# Side-chain substitutions in a minibinder against a DUF3806 protein

How can a small helical protein cover a surface where aromatic and aliphatic side chains lie among charges and exposed backbone groups? Burying hydrocarbon is generally favorable, but polar groups stripped of water need new partners. This site on a DUF3806 domain-containing protein from Actinomycetes posed that problem to a 72-residue minibinder. All structures and binding outcomes here were computed, not measured.

Target sequence: MSLPVPLTVETAAALADSVVDAARQLNGVELDFSEASLAQVDAILDEFHEIGSRATASATVAFGAYIGEVLVRNAGYRWRDTTAEERDLYGGWPMVVARDADQKVANPIGKAFKRVDNGPGEGVAFFYTVMAQS

Starting binder: MTNKERFEKLKAFFLENAKDFPEEVREVFLEFLEKEDYSEEAFAKFFKDFYQKFKDKGFDFKGINKFLNELF

Predicted complex (target, then binder):
């Protein structure tokens, strides 16, 4: 899967919507932006782990946008650009989700790659559970 | 990484930085570390308690957020 739009603060939600279409078409699952849907995302990313990170890189970015959007919709986060200082902190990704109420910052795109690269010990549902706590 | 490995990295982070934490934050860490409970529920509870105590003290979260995102 190639990215249908560039990843920006303005396009992240649309990119996440494209993941819903892809998951239905290719995986036969209905993603609904709920916390519970992240178990299905973990299962899909497990398939990407078997395929390899290079071959699945564009799809992995898109699934990272989906994970971030789940945090935005359910846990009080918002998308924002990384600062220059943060770029090195968060693996060079240009965007994070941040929650102003407690200054938490999450790197869902980096997390998606960790899940693909390193396997089930990098579970996305567990990541959400930790990041969503307030 | 496994949850035992996460626990050991948290322990190391605490030992390196303990003097810089308020007492209330240190107490949350010590309570968690004593239990040696590697369940997802234990981690989630720890981070809830940690952020509550740390948030009230007005500290810069930059290093904490970096570490959290490396760990999870």
């Amino acid at each position: 899967m190639s990215l249908p739009v560039p990843l920006t603060v303005e396009t992240a939600a649309a990119l996440a919507d494209s993941v819903v279409d892809a998951a239905r078409q290719l995986n036969g699952v209905e993603l609904d932006f709920s916390e519970a849907s992240l178990a299905q995302v973990d299962a899909i990313l497990d398939e990407f782990h078997e395929i390899g990170s290079r071959a699945t890189a564009s799809a992995t970015v898109a699934f990272g946008a989906y994970i971030g959007e789940v945090l935005v919709r359910n846990a009080g986060y918002r998308w924002r650009d990384t600062t220059a200082e943060e770029r090195d902190l968060y693996g060079g990704w240009p965007m994070v989700v941040a929650r102003d109420a407690d200054q938490k910052v999450a790197n869902p795109i980096g997390k998606a790659f960790k899940r693909v690269d390193n396997g089930p010990g990098e579970g996305v549902a567990f990541f959400y559970t930790v990041m969503a706590q307030s | 990484m496994t949850n035992k490995e996460r626990f050991e990295k948290l322990k190391a982070f605490f030992l390196e930085n303990a003097k810089d934490f308020p007492e209330e934050v240190r107490e949350v860490f010590l309570e968690f570390l004593e239990k040696e409970d590697y369940s997802e529920e234990a981690f989630a509870k720890f981070f809830k308690d940690f952020y509550q105590k740390f948030k009230d003290k007005g500290f810069d979260f930059k290093g904490i957020n970096k570490f959290l995102n490396e760990l999870f």

Each candidate carried one substitution made in the incumbent, the best design up to that point, and was compared with it.

## N65Q

Lengthening Asn65 to glutamine in the binder's fourth helix was predicted to impair binding. Asparagine had hydrogen-bonded to the backbone of target Gln103 and Val105 while resting against Lys104 and Val105. Glutamine kept the Gln103 bond and added one to target Tyr90, but lost the Val105 bond. Binder Asn69 also traded its bonds to the target backbone at Val105 and Asn107 for one at Leu89. The longer amide probably fitted the strand less well.

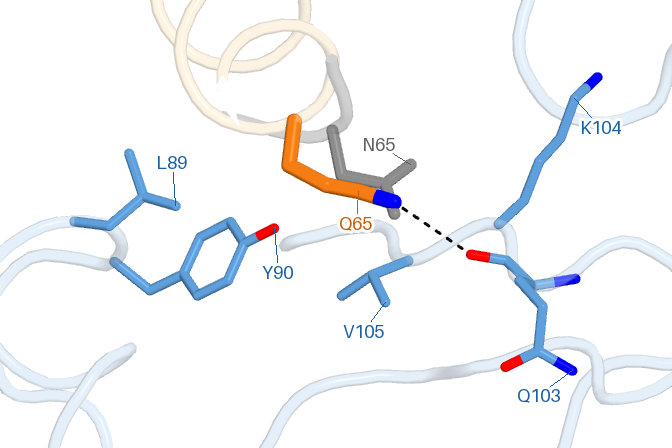
N65Q, with the old side chain in gray, the new in orange, and target Leu89, Tyr90, Gln103, Lys104 and Val105 in blue. These views use one predicted model apiece and draw its polar contacts as dashes; some don't hold up in repeat predictions, and the text doesn't count them.

## N65D

With aspartate at position 65, the modelled interaction got weaker. The side chain only grazed target Leu89 and Tyr90, and binder Lys62 lost its salt bridge to target Glu85. Aspartate matches asparagine in size but lacks its hydrogen-bond donor, a likely reason it left the strand.

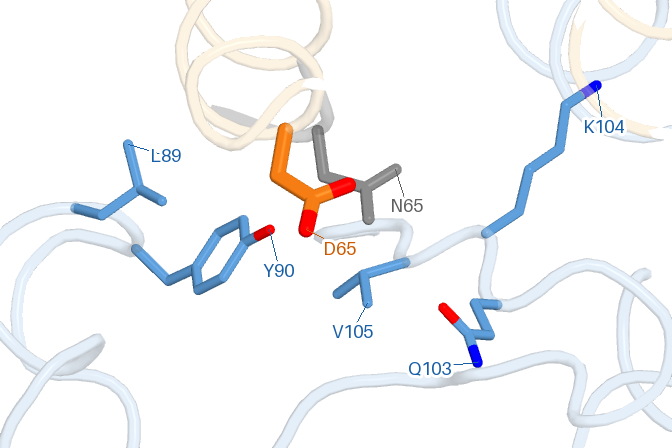
N65D beside target Leu89, Tyr90 and Gln103 through Val105.

## F47M

Replacing Phe47 with methionine in the third helix was predicted to diminish binding sharply. The ring had lain against target Val130, whereas methionine merely brushed target Gln133. Binder Phe43 picked up contact with Val130, but a flexible chain was apparently a poor replacement for a broad, rigid ring.

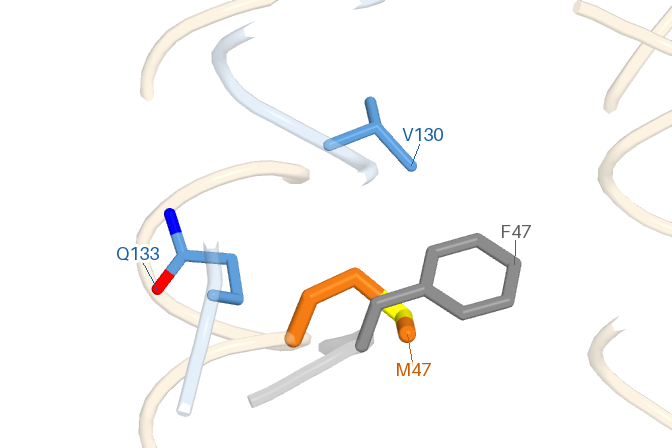
F47M with target Val130 and Gln133.

## N65F

Phenylalanine at position 65 made the modelled interaction much weaker. This candidate could not be placed reliably on the target, so its contacts were unknown. A bulky ring cannot supply the amide's hydrogen bonds, which may explain the result.

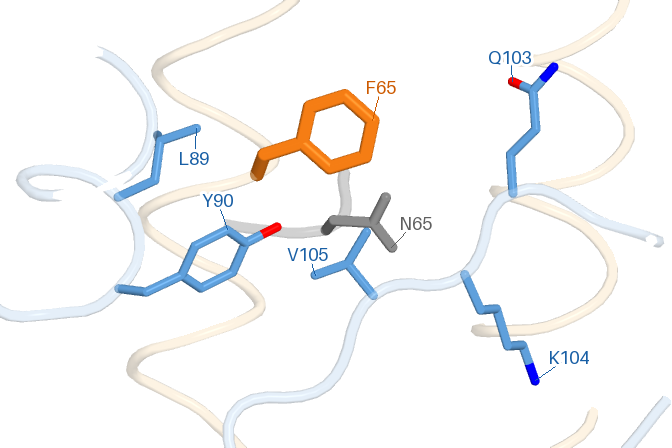
N65F near target Leu89, Tyr90 and Gln103 through Val105.

## N65Y

Tyrosine at the same position was predicted to impair binding severely. Despite its hydroxyl, it made only glancing contact with target Gln103, and binder Asn69 lost its bond to target Val105. Taken together, these substitutions suggested that the strand needed both asparagine's short reach and its amide.

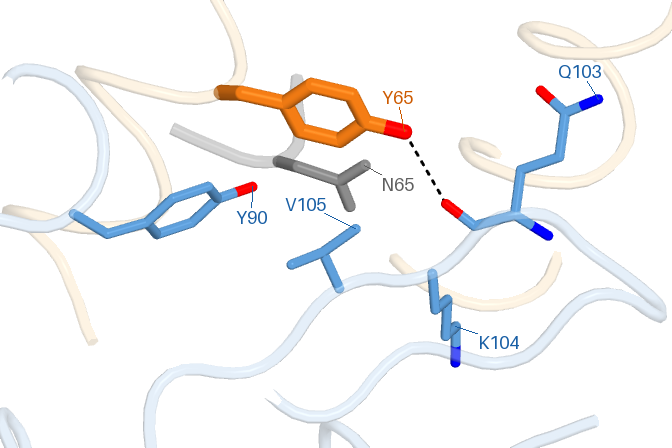
N65Y with target Tyr90 and Gln103 through Val105.

## F61D

The modelled interaction weakened when Phe61, in the fourth helix, became aspartate. Both residues lay against target Gln103, but binder Lys48 and Lys55 lost their respective contacts with target Gln133 and Asp102. Exchanging a ring for a charge may have disturbed the neighboring helix.

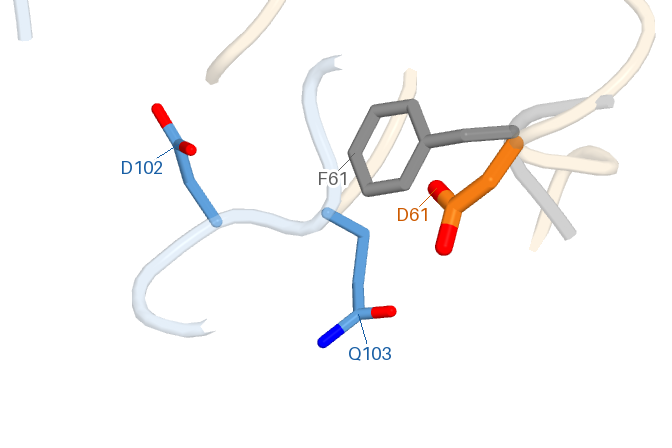
F61D beside target Asp102 and Gln103.

## R6E

Reversing the charge of Arg6, in the first helix, was predicted to diminish binding greatly. On the target, arginine had formed a salt bridge with Glu122, hydrogen-bonded to the Gly121 backbone and leaned on Phe126, despite the nearby positive charge of Lys111. The glutamate candidate had no dependable bound arrangement; repulsion from Glu122 plausibly added to the cost of losing arginine.

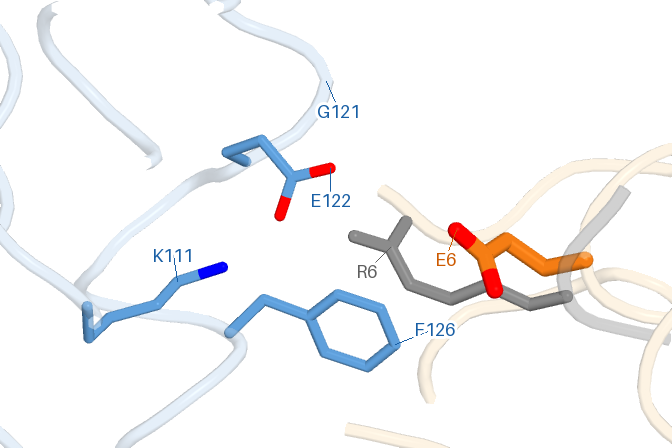
R6E superimposed on the incumbent's pose, with target Lys111, Gly121, Glu122 and Phe126.

## F43D

Aspartate in place of Phe43, in the third helix, left the modelled interaction far weaker. Contact with target Phe126 dwindled, and binder Arg6 lost both its Glu122 salt bridge and its hold on Phe126. A carboxylate probably suited this aromatic surface poorly and unsettled the adjacent contacts.

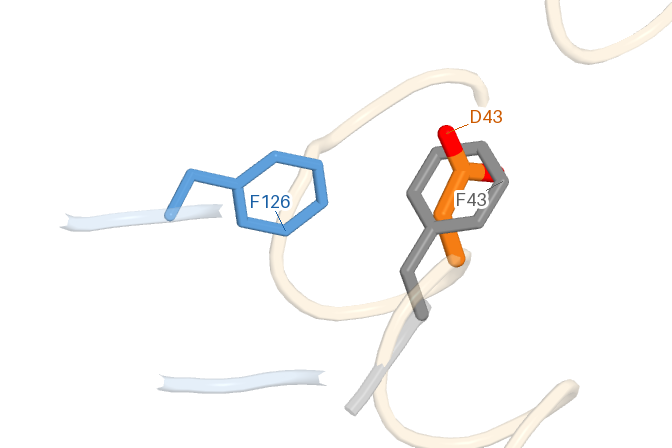
F43D with target Phe126.

## E40P

Changing Glu40 to proline in the third helix left predicted binding essentially unchanged. Proline rested on target Phe126 as glutamate had, suggesting that this contact did not require a charge. The starting design remained the incumbent.

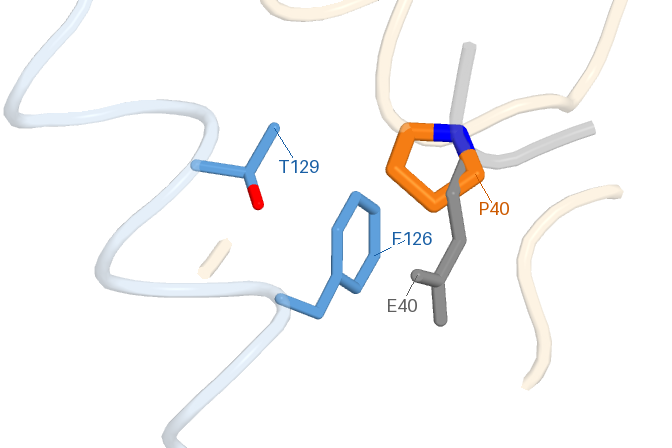
E40P near target Phe126 and Thr129.

## R6S

Serine at position 6 was predicted to impair binding heavily. The short side chain found no lasting partner on the target. Binder Lys9 formed a salt bridge to target Glu122 instead, so pairing that charge was apparently not enough to replace arginine.

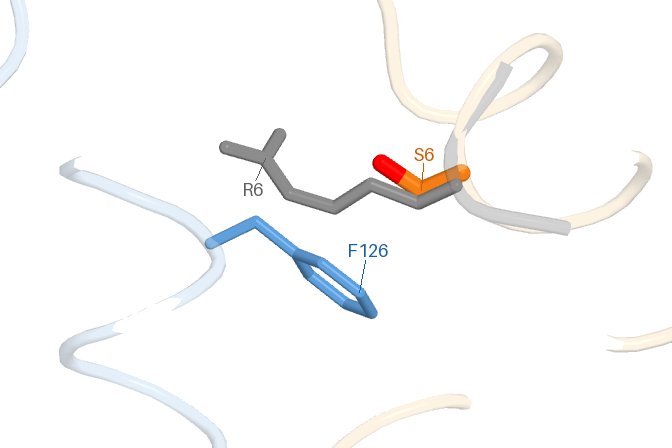
R6S and target Phe126, with the old binder overlaid on the new pose.

## R6W

With tryptophan at position 6, the modelled interaction became much weaker. No trustworthy placement emerged, but bulk and aromaticity seemed unable to stand in for arginine's charged, hydrogen-bonding tip.

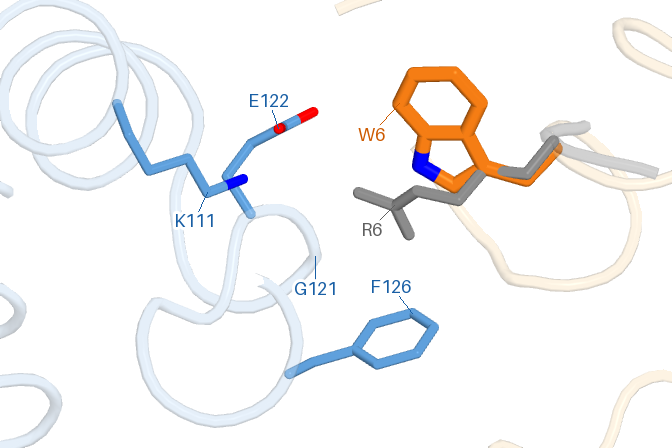
R6W laid over the incumbent's pose, with target Lys111, Gly121, Glu122 and Phe126.

## E70D

Shortening Glu70 to aspartate in the fourth helix was predicted to improve binding. Its backbone hydrogen bond to target Lys114 persisted. Binder Tyr51 gained hydrogen bonds to target Lys104 and the Val130 backbone, plus contact with Gln133. Meanwhile, binder Lys48, Phe61 and Lys62 lost their respective contacts with target Gln133, Gln103 and Glu85. These mixed, indirect changes gave no clear explanation. The candidate became the incumbent, carrying E70D forward.

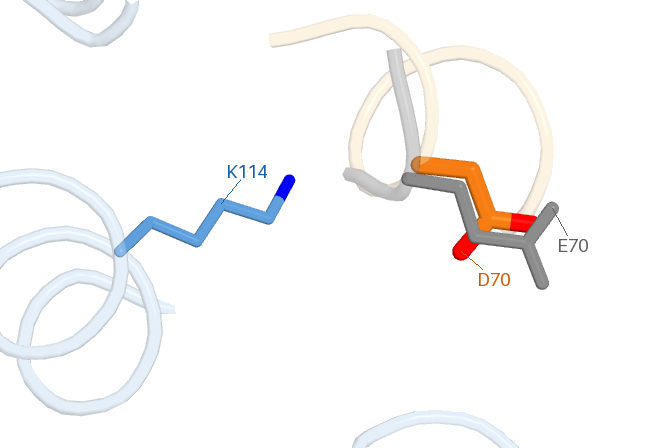
E70D with target Lys114.

## R6V

Valine at position 6 of the new incumbent was predicted to diminish binding steeply. The bound geometry was uncertain, though a short, branched hydrocarbon could not reproduce arginine's polar bonds to target Gly121 and Glu122.

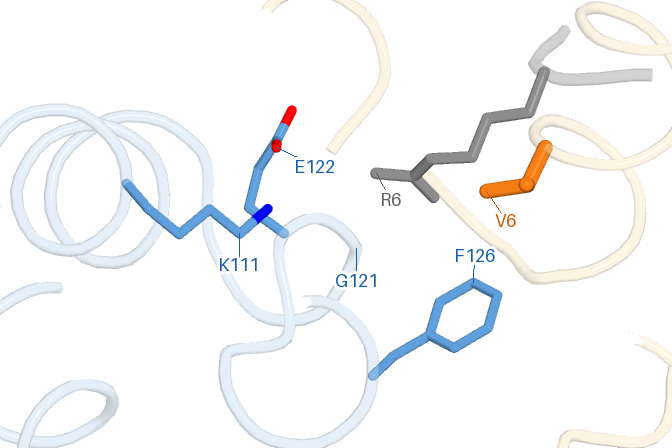
R6V near target Lys111, Gly121, Glu122 and Phe126.

## R6L

The modelled interaction also got far weaker with leucine there, and the binder had no reliable position. A longer hydrocarbon than valine apparently did not make up for the missing guanidinium group.

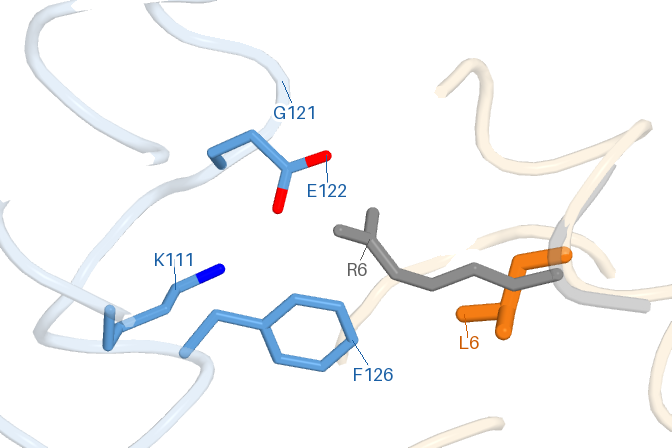
R6L overlaid on the incumbent's pose, with target Lys111, Gly121, Glu122 and Phe126.

## R6F

Phenylalanine at position 6 was predicted to impair binding greatly. A ring could in principle stack on target Phe126, yet no convincing complex resulted. Arginine's combination of reach, charge and hydrogen bonding remained the likeliest requirement.

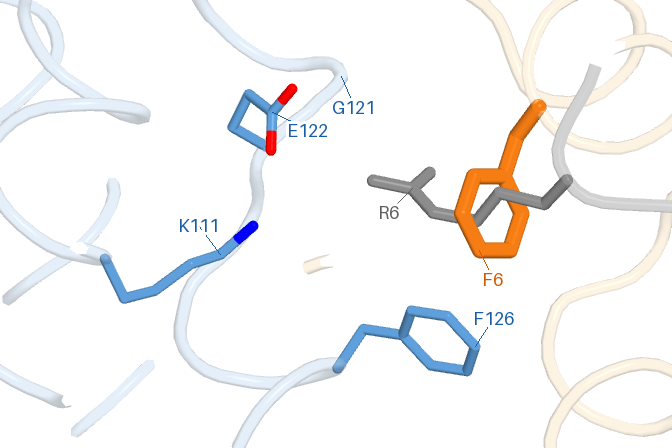
R6F beside target Lys111, Gly121, Glu122 and Phe126.

## K62R

Exchanging Lys62 for arginine in the fourth helix was predicted to boost binding. In the incumbent, lysine had only skimmed target Gln103; arginine settled against it, perhaps because its flat tip offered more surface with the same charge. Binder Tyr51 shifted from target Lys104 and Val130 to Asp102 and Ser134, hydrogen-bonding to Asp102. K62R joined E70D in the incumbent.

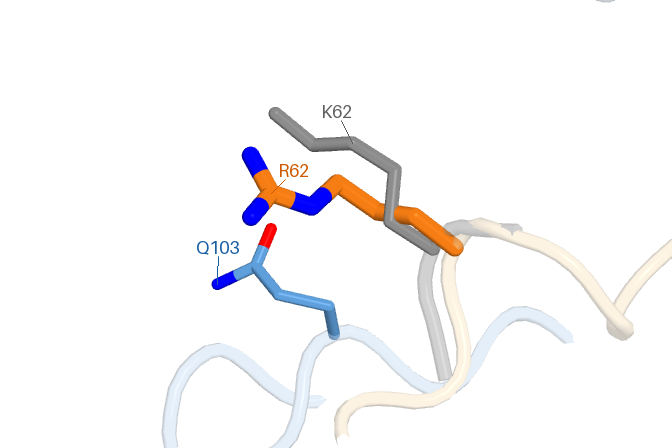
K62R with target Gln103.

## L30E

Predicted binding held about level when Leu30, in the second helix, became glutamate. Neither residue engaged the target consistently, which probably explained the tolerance. The substitution was not kept.

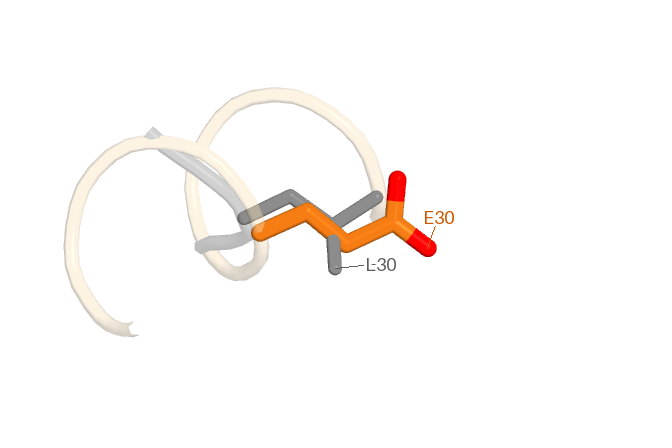
L30E, with no target residue close enough to draw.

## R6P

Proline at position 6 made the modelled interaction far weaker, with no well-defined docking. It removed arginine's bonding groups and, lacking a backbone NH, may also have strained the first helix.

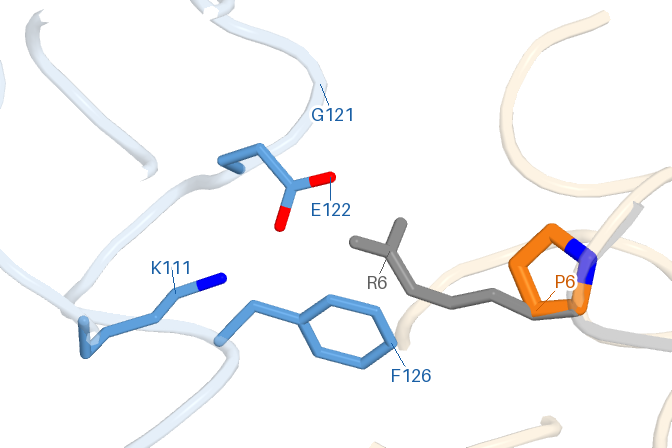
R6P superimposed on the incumbent's pose, with target Lys111, Gly121, Glu122 and Phe126.

## L68A

Trimming Leu68 to alanine in the fourth helix was predicted to improve binding. Leucine had made only marginal contact with target Lys104 and Met131, and alanine still grazed Met131. Binder Ala44 now met target Val130, and binder Lys48 took over target Gln133 and Ser134 from Tyr51, which also lost its Asp102 hydrogen bond. Removing bulk may have let the third helix seat better. This candidate became the incumbent.

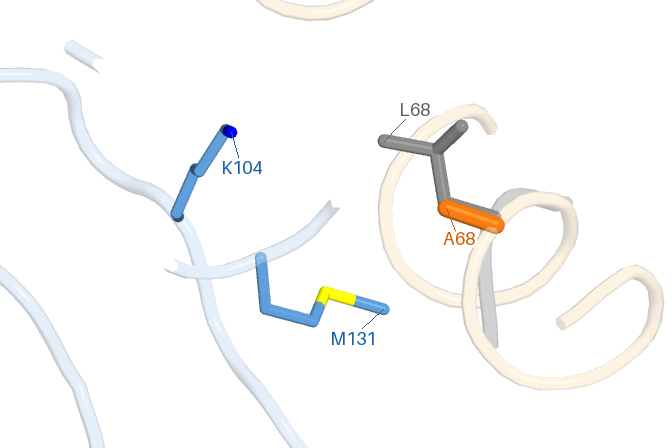
L68A near target Lys104 and Met131.

## E70D, K62R and L68A together

The best design overall combined these three substitutions. Its modelled interaction was far stronger than the starting design's, and its interface was predicted with confidence.

Final binder: MTNKERFEKLKAFFLENAKDFPEEVREVFLEFLEKEDYSEEAFAKFFKDFYQKFKDKGFDFRGINKFANDLF

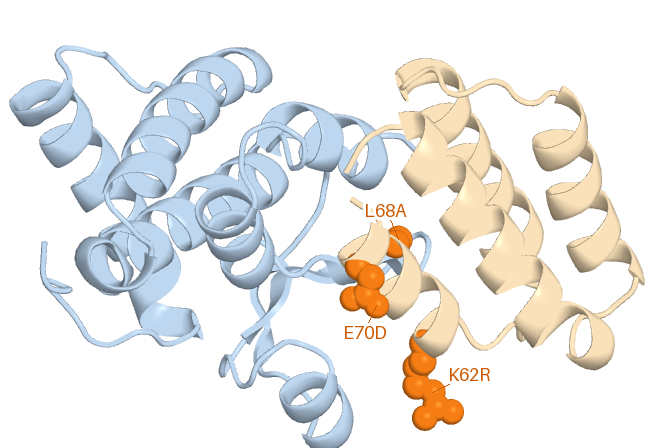
The whole final complex, with the target pale blue, the binder pale orange, and the E70D, K62R and L68A side chains as orange spheres.

## What this target wants from a binder

The predictions favored arginine at binder position 6, spanning target Gly121, Glu122 and Phe126, and phenylalanines at 43 and 47 over target Phe126 and Val130. Along the target's strand they favored Asn65 for backbone hydrogen bonding, and Phe61 over an acid. Binder Asn69 and Phe72 also lined the interface, bonding to target backbone and covering the hydrophobic patch respectively, but neither was varied.

Predicted gains came from aspartate at 70, alanine at 68 and arginine at 62, which formed a salt bridge with target Glu85 in the final complex. Positions 30 and 40 each tolerated the one substitution tried. The predictions argued against replacing Arg6, lengthening, charging or aromatizing Asn65, putting aspartate at 43 or 61, and trading the Phe47 ring for methionine.